Nanobody recognition of yeast YOR238W

The target is the uncharacterized protein YOR238W from Saccharomyces cerevisiae: MDEKVELILVPCHSIWKSSSHPSDNSVNLGQLPEYWHLAPFQYEGNDHLAFIKHGLTAIKLLLQRFDTATVIFSGSQTKKEAGAISEAQSYYFLFEKLIRYVMSNDNIDVPNFDNELRLLLKEVKNLLSSQNVNVDELFYGGSITTEEFSLDSFDNLIYSIYRFEEVNKKFPQKITIIGFAFKMPRFISCHAKAIDYPQSNITYIGIDPKPANYNQTQLSKYYDDLVQMEDKNALSLFSSDWYATKDRLLTKKRSRNPFNRTAPYAQNIFCKENGKRIEGIEDDEEYFETKIKCKMPWSSPRQ

The starting binder is a nanobody, numbered sequentially along its chain: QLQLVESGGGLVQAGGSLRLSCTASGSDYAMGWFRQGPGKEREFVASISWSGGSTYYADSVKGRFTISRDNAKNTLYLQMNSLKSEDTAVYYCAAGEWYGDLSYDYWGKGTRVTVSS

Structure prediction before any mutation:
């Protein structure tokens, strides 16, 4: 009996290099920045550790809600230098490796994990053991899967909703997004509203990057800068381009698709018949009112 | 479009020094240096916050290389001291928009550094 009603969504932010091996015979579990295809801005905050925290938090929630939730890692083939592997698939491989590692080892003190991540990993191990979890069923039984066509945060939400329906044969009644805390407003106040997803049915769990060895003044400036740059480079753009169909956001989206991926979700109203995205929506509020509001499978009934 | 132009590469003897520069057409980007040695994949060298207050280095270059930026000139620098033959590579400047962008949206063409024994 399939009772899946909750989407646990993990937007992905990089590609893990599964073939990278240190010369000292240690195990690549994503703990070093060189195990990832990182942008220059992702080093200061140890963003790669936040990626692992996001995925482990999703798995922790799944273990607590196994009968009713599906975890979806969401992200496309966004890095030419990584080849034809998506962010989502790389996360799936990493978390399977990590979960099998903690089940096969008594000592799970992974070098270069920070204290928060070490505690989270121990929590997940305890849940796996206390529930006698079959790891093959966890990863191959349909409870964890990927969405591999998203090119921005709007796609992360809308494509994962359609992927959930593809896997479970119904749309999610509840969504939990696990990502960076500073990105919450774009997901909740922009994307969810733009697709008419009920606000009472969506939750955001935020885990920010954490610079090493910063004093309180440096930390405050770092987080203030994150919020300011998020507003400048994303939130304010999505506030005036709800569906990412206009010049700035559309250009960014196109640059993230070096392998020319086209999403296969036939019910997605943001795609044309030929599989191409809808572009150039001039009046987003009118588009919402005429095409979206009260018309989506997940919309609340008219009041 | 952001444009990145590297300079300062050349031939140097082991133990010597070079300073690389990268001029950008804008200033609101996190920036870094990467390199690709003969027969190797491209690897991270150093990065600097867009404010210039925080730096991060690969272990192989810590204590020898210093990254800095001059936001008034939109210029990124890499001071390379105590150079070794394994530092021979093409050095690339990279920049990306903060948290709304793909990694390495903008790359320079690279500048060659050759360290002779």
């Amino acid at each position: 009996m399939d009772e899946k009603v909750e989407l646990i969504l993990v937007p992905c932010h990089s590609i893990w290099k599964s073939s990278s091996h240190p010369s000292d015979n240690s195990v690549n579990l994503g703990q070093l920045p060189e195990y990832w295809h990182l942008a220059p801005f992702q080093y200061e905050g140890n963003d790669h550790l936040a990626f692992i925290k996001h995925g482990l938090t999703a798995i922790k929630l799944l273990l607590q809600r196994f009968d009713t939730a599906t975890v979806i890692f969401s992200g496309s083939q966004t890095k030419k230098e990584a080849g034809a592997i998506s962010e989502a698939q790389s996360y799936y491989f990493l978390f399977e490796k990590l979960i099998r590692y903690v089940m096969s080892n008594d000592n799970i003190d992974v070098p270069n994990f920070d204290n928060e991540l070490r505690l989270l990993l121990k929590e997940v191990k305890n849940l796996l053991s206390s529930q006698n979890v079959n790891v093959d069923e966890l990863f191959y039984g349909g409870s964890i899967t990927t969405e591999e066509f998203s090119l921005d945060s709007f796609d992360n939400l809308i494509y994962s909703i359609y992927r959930f329906e593809e896997v479970n044969k119904k749309f999610p009644q509840k969504i939990t997004i696990i990502g960076f805390a500073f990105k919450m407003p774009r997901f909740i106040s922009c994307h969810a509203k733009a697709i008419d997803y009920p606000q009472s049915n969506i939750t955001y769990i935020g885990i920010d990057p954490k610079p090493a060895n910063y004093n309180q003044t440096q930390l405050s400036k770092y987080y203030d800068d994150l919020v300011q740059m998020e507003d400048k480079n994303a939130l304010s753009l999505f506030s005036s381009d709800w569906y990412a169909t206009k010049d700035r956001l559309l250009t960014k989206k196109r640059s993230r698709n070096p392998f020319n991926r086209t999403a296969p979700y036939a019910q997605n109203i943001f795609c044309k018949e030929n599989g191409k995205r809808i572009e150039g929506i001039e009046d987003d509020e009118e588009y919402f009112e005429t095409k979206i509001k009260c018309k989506m499978p997940w919309s609340s009934p008219r009041q | 479009q952001l444009q990145l132009v590297e300079s300062g590469g050349g031939l140097v003897q082991a133990g010597g020094s070079l300073r690389l520069s990268c001029t950008a057409s804008g200033s609101d980007y996190a920036m870094g240096w990467f390199r690709q040695g003969p027969g190797k994949e491209r690897e991270f060298v150093a990065s600097i916050s867009w404010s210039g207050g925080s730096t991060y280095y690969a272990d192989s270059v810590k204590g020898r290389f210093t990254i800095s930026r001059d936001n008034a000139k939109n210029t990124l620098y890499l001071q390379m001291n105590s150079l070794k033959s394994e530092d021979t590579a093409v050095y690339y400047c990279a920049a990306g928009e903060w948290y709304g962008d793909l990694s390495y949206d903008y790359w320079g063409k690279g500048t060659r550094v050759t360290v002779s024994s």

All structures and binding outcomes here are computed predictions, and none has been measured.

1. The binder takes two swaps, E to Q at position 97 and G to S at position 100. E97 forms a salt bridge with target K252, while G100 grazes target R256. In terms of predicted binding, the pair is probably a step backward from the starting design, which remains the reference. The variant cannot be placed reliably on the target, so the lost charge is only a possible cause.

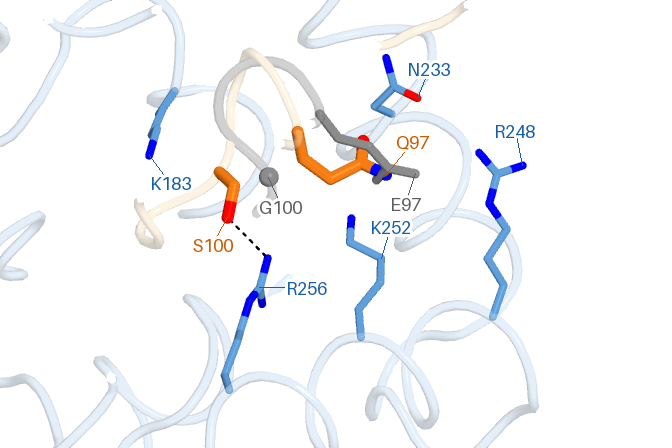
E to Q at 97 and G to S at 100, with old side chains gray, new ones orange, and target residues, including K252 and R256, blue. Here and below, any dashes link polar atoms that lie close in one sampled model; some don't hold up in repeat predictions, and the text doesn't count them.

2. G to T at position 26 accompanies G to S at position 100. G26 has no lasting contact, and G100 skims target R256. Incorporating both is predicted to leave affinity about the same, and neither is kept. T26 finds no steady partner and S100 only brushes the target, which may explain the indifference.

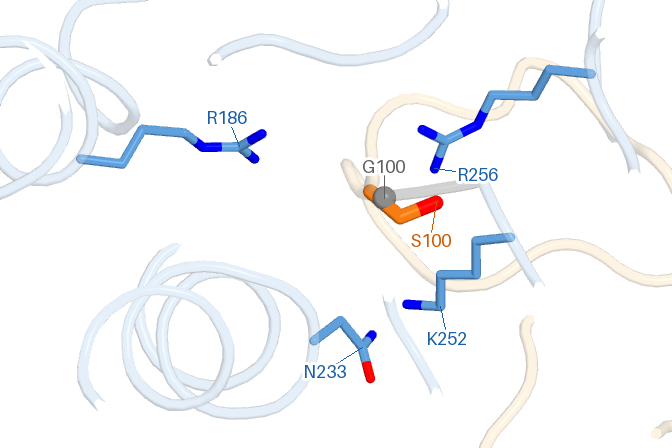
G to S at 100, with target R186, N233, K252 and R256.

3. W to Y at position 50 is paired with G to S at position 100. W50 rests against target D225 and M229. In the model, this variant should bind much as the reference does, and the reference stands. Y50 retains only M229, while S100 hydrogen-bonds to target R186 and K252, so loss and gain may cancel.

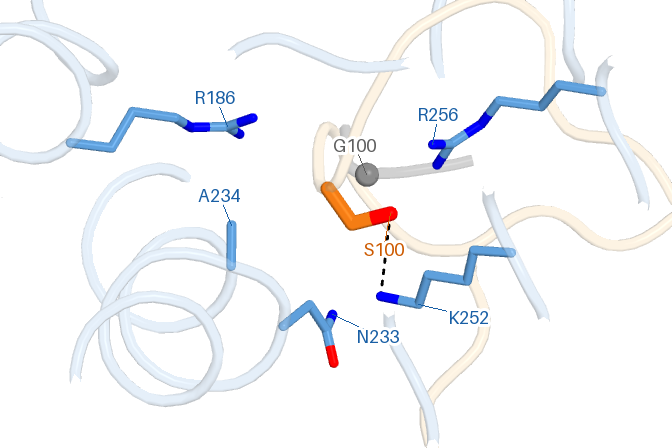
G to S at 100, with target residues including R186 and K252.

4. L to M at position 102 joins G to S at position 100. L102 lies against target R256. Set against the reference, the variant is a roughly equivalent binder by prediction and is not adopted. M102 additionally reaches target T78 and S255, and S100 hydrogen-bonds to R256. Binder W98 loses target L226, perhaps offsetting these additions.

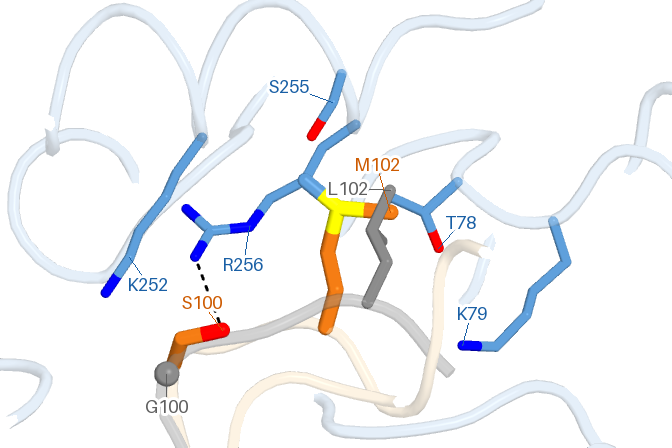
L to M at 102 and G to S at 100, with target T78, S255 and R256.

5. S to Q at position 54 comes with G to S at position 100. S54 touches target E44 and hydrogen-bonds to target Y214. The pair is expected to strengthen the complex slightly, and this variant becomes the reference. Q54 keeps only E44, S100 hydrogen-bonds to target K252 and R256, and binder Y104 and D105 gain contacts. These additions may help, though neither swap can be credited alone.

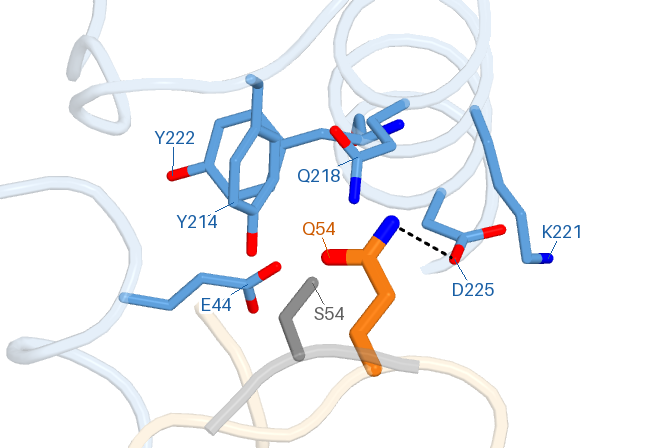
S to Q at 54, with target E44, Y214 and D225.

6. The swaps are S to T at position 47 and Q to S at position 54, where the old residues touch target P40 and E44, respectively. For predicted binding, this is a step backward, and the reference holds. T47 hydrogen-bonds to the P40 backbone and S54 to E44, while binder Y104 loses target R256. Given the added hydrogen bonds, the contacts do not readily explain the decline.

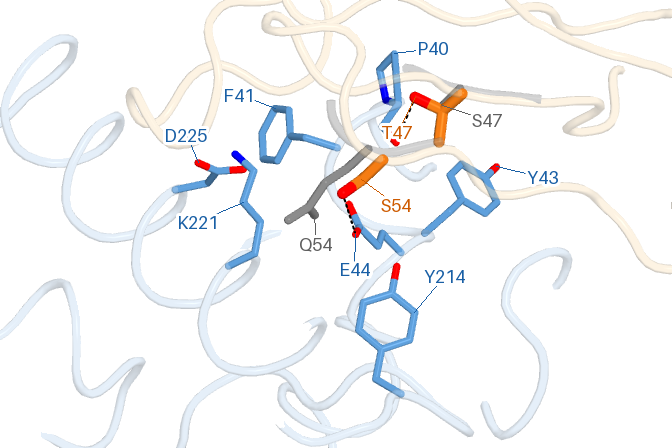
S to T at 47 and Q to S at 54, with target P40, Y43 and E44.

7. Q to S at position 54 is combined with S to A at position 100. Q54 meets target E44, and S100 hydrogen-bonds to target K252 and R256. Incorporating these swaps is predicted to reduce affinity slightly, so both are dropped. S54 hydrogen-bonds to E44, but A100 merely skirts the basic residues. Its missing hydroxyl may contribute to the loss.

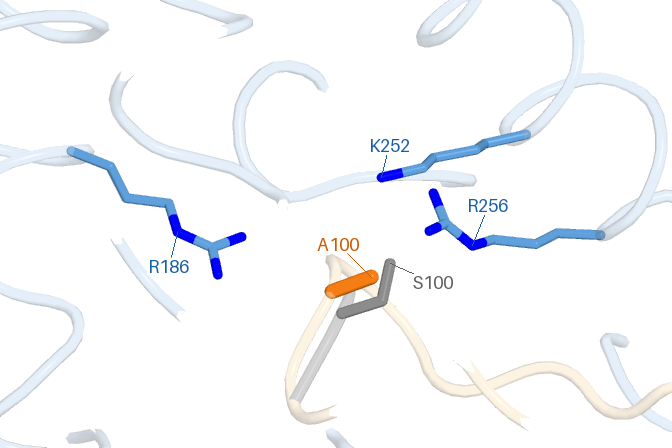
S to A at 100, with target R186, K252 and R256.

8. This variant carries S to Y at position 47, G to E at position 53 and Q to R at position 54. S47 touches target P40, G53 has no steady partner, and Q54 touches target E44. It is expected to bind more avidly than the reference and replaces it. Y47 covers target P40, F41 and E44, hydrogen-bonding to the last. E53 forms a salt bridge with target K221. R54 bridges target E44 and D225 while lying against target Y214 and Y222. Matched charges and fuller packing plausibly act together.

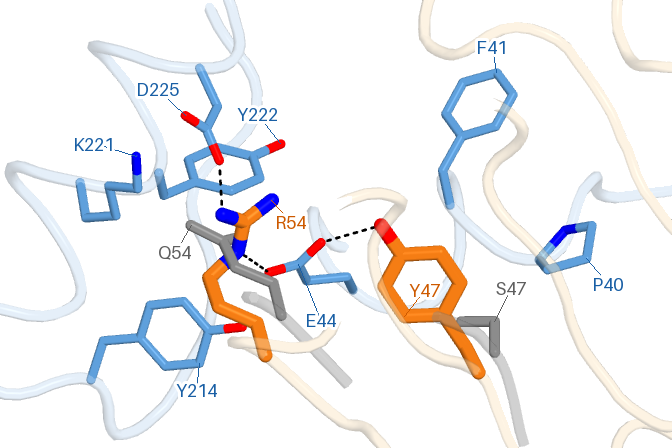
Q to R at 54 and S to Y at 47, with target P40, F41, E44, Y222 and D225.

9. The swaps are E to G at position 53 and R to S at position 54. E53 pairs with target K221, and R54 with target E44 and D225. Set against the reference, the variant is a far weaker binder by prediction and is discarded. G53 hardly reaches K221, and S54 offers only a hydrogen bond to E44. Because binder Y47 remains, the charged pair appears important in itself, though the share of each residue is unresolved.

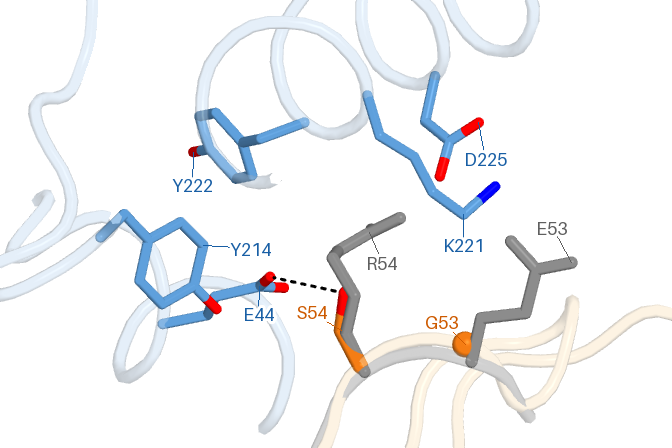
R to S at 54 and E to G at 53, with target E44, K221 and D225.

10. Y to S at position 47 and E to G at position 53 accompany R to T at position 54. Y47 covers the target's P40 patch, and E53 and R54 make their salt bridges. The swaps are expected to weaken the complex greatly, and the reference stays. S47 touches only P40, G53 is disengaged, and T54 meets target E44 and Y214. Short, neutral residues apparently cannot replace the lost reach and charge.

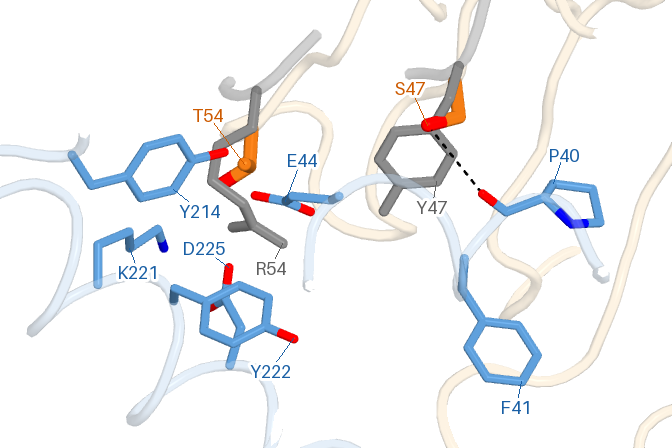
R to T at 54 and Y to S at 47, with target P40, E44 and Y214.

11. The sole swap is Y to L at position 47, where tyrosine lies over target P40, F41 and E44. In terms of predicted binding, it is a step backward, so Y47 is retained. Leucine keeps P40 and E44 but loses F41 and the hydrogen bond to E44. Binder Y99 also parts from target D47. This isolated change suggests that a hydrophobic side chain alone cannot match tyrosine's ring and hydroxyl.

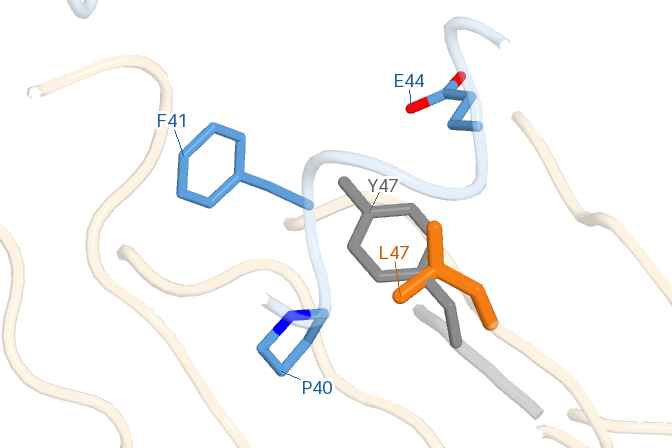
Y to L at 47, with target P40, F41 and E44.

12. Y to A at position 47 joins E to G at position 53 and R to S at position 54. The old residues engage the target's P40 patch and its charged E44, K221 and D225. Incorporating the swaps is predicted to reduce affinity sharply, and none is kept. A47 scarcely meets P40, G53 has no lasting contact, and S54 hydrogen-bonds to E44. Lost packing and salt bridges are again the likely cost.

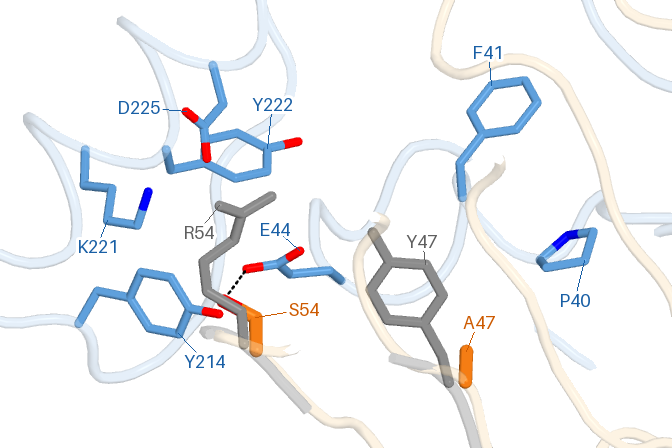
R to S at 54 and Y to A at 47, with target P40, E44 and D225.

13. W to P at position 98 comes with Y to V at position 106. W98 contacts target F41, Y222, D225, L226 and M229, with a backbone hydrogen bond to target N233, while Y106 has no steady partner. In the model, this variant should bind slightly more avidly, and it becomes the reference. P98 keeps F41, M229 and the backbone bond, and V106 remains disengaged. The contacts do not explain the gain. Proline may stiffen the loop, but neither swap is tested alone.

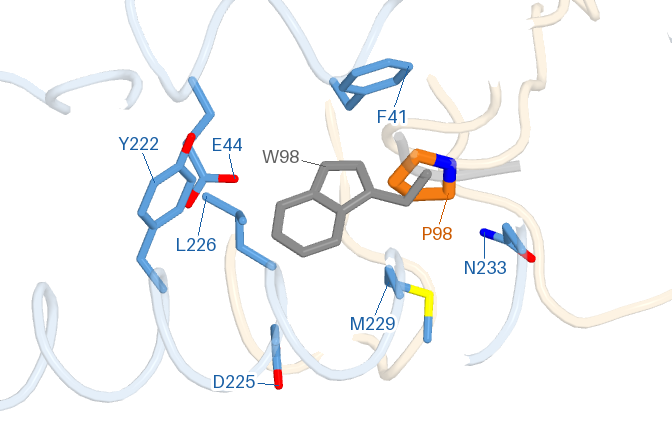
W to P at 98, with target F41, M229 and N233.

14. The swap is A to Y at position 94, where alanine only just reaches target P40. Set against the reference, the variant is a slightly stronger binder by prediction and is carried forward. Y94 settles against P40, as does binder F44, suggesting a snugger aromatic enclosure of this proline.

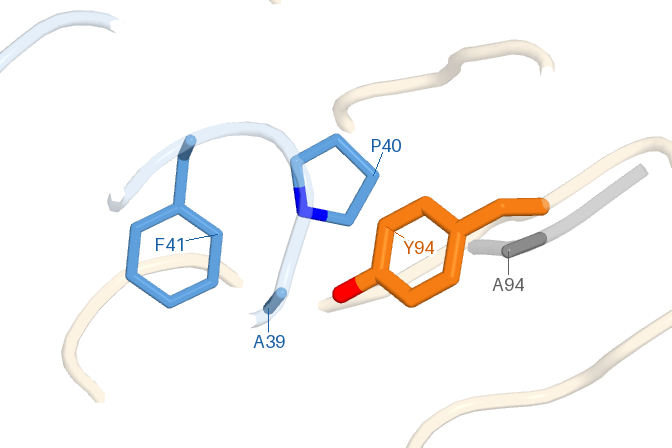
A to Y at 94, with target A39, P40 and F41.

Variant 14 is the best design overall, predicted to bind far better than the start: QLQLVESGGGLVQAGGSLRLSCTASGSDYAMGWFRQGPGKEREFVAYISWSGERTYYADSVKGRFTISRDNAKNTLYLQMNSLKSEDTAVYYCYAGEPYSDLSYDVWGKGTRVTVSS

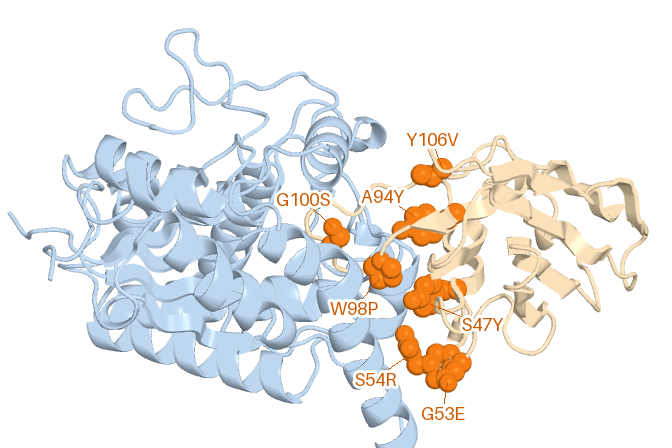
The final complex, with the target pale blue, the binder pale orange, and side chains that differ from the start as orange spheres.

The predictions favor aromatic side chains around target P40, F41 and Y43, supplied by binder F34, F44, Y47, Y56 and Y94. Single swaps support tyrosine over leucine at 47 and, slightly, over alanine at 94. They also favor matched charges: an acid at binder 53 together with a long, basic arginine at 54, which spans target E44 and D225.

In the binder's long loop, Y99 sits among target F41, F182 and L226 and hydrogen-bonds to target D47. Binder E97, S100 and D101 present acidic or hydroxyl groups to the target's basic K183, R186, R248 and K252, although their individual worth is untested. Position 98 tolerates a compact proline. The predictions chiefly warn against small, neutral residues at 53 and 54 together, and against giving up tyrosine at 47. Removing the charge at 97 may also be costly.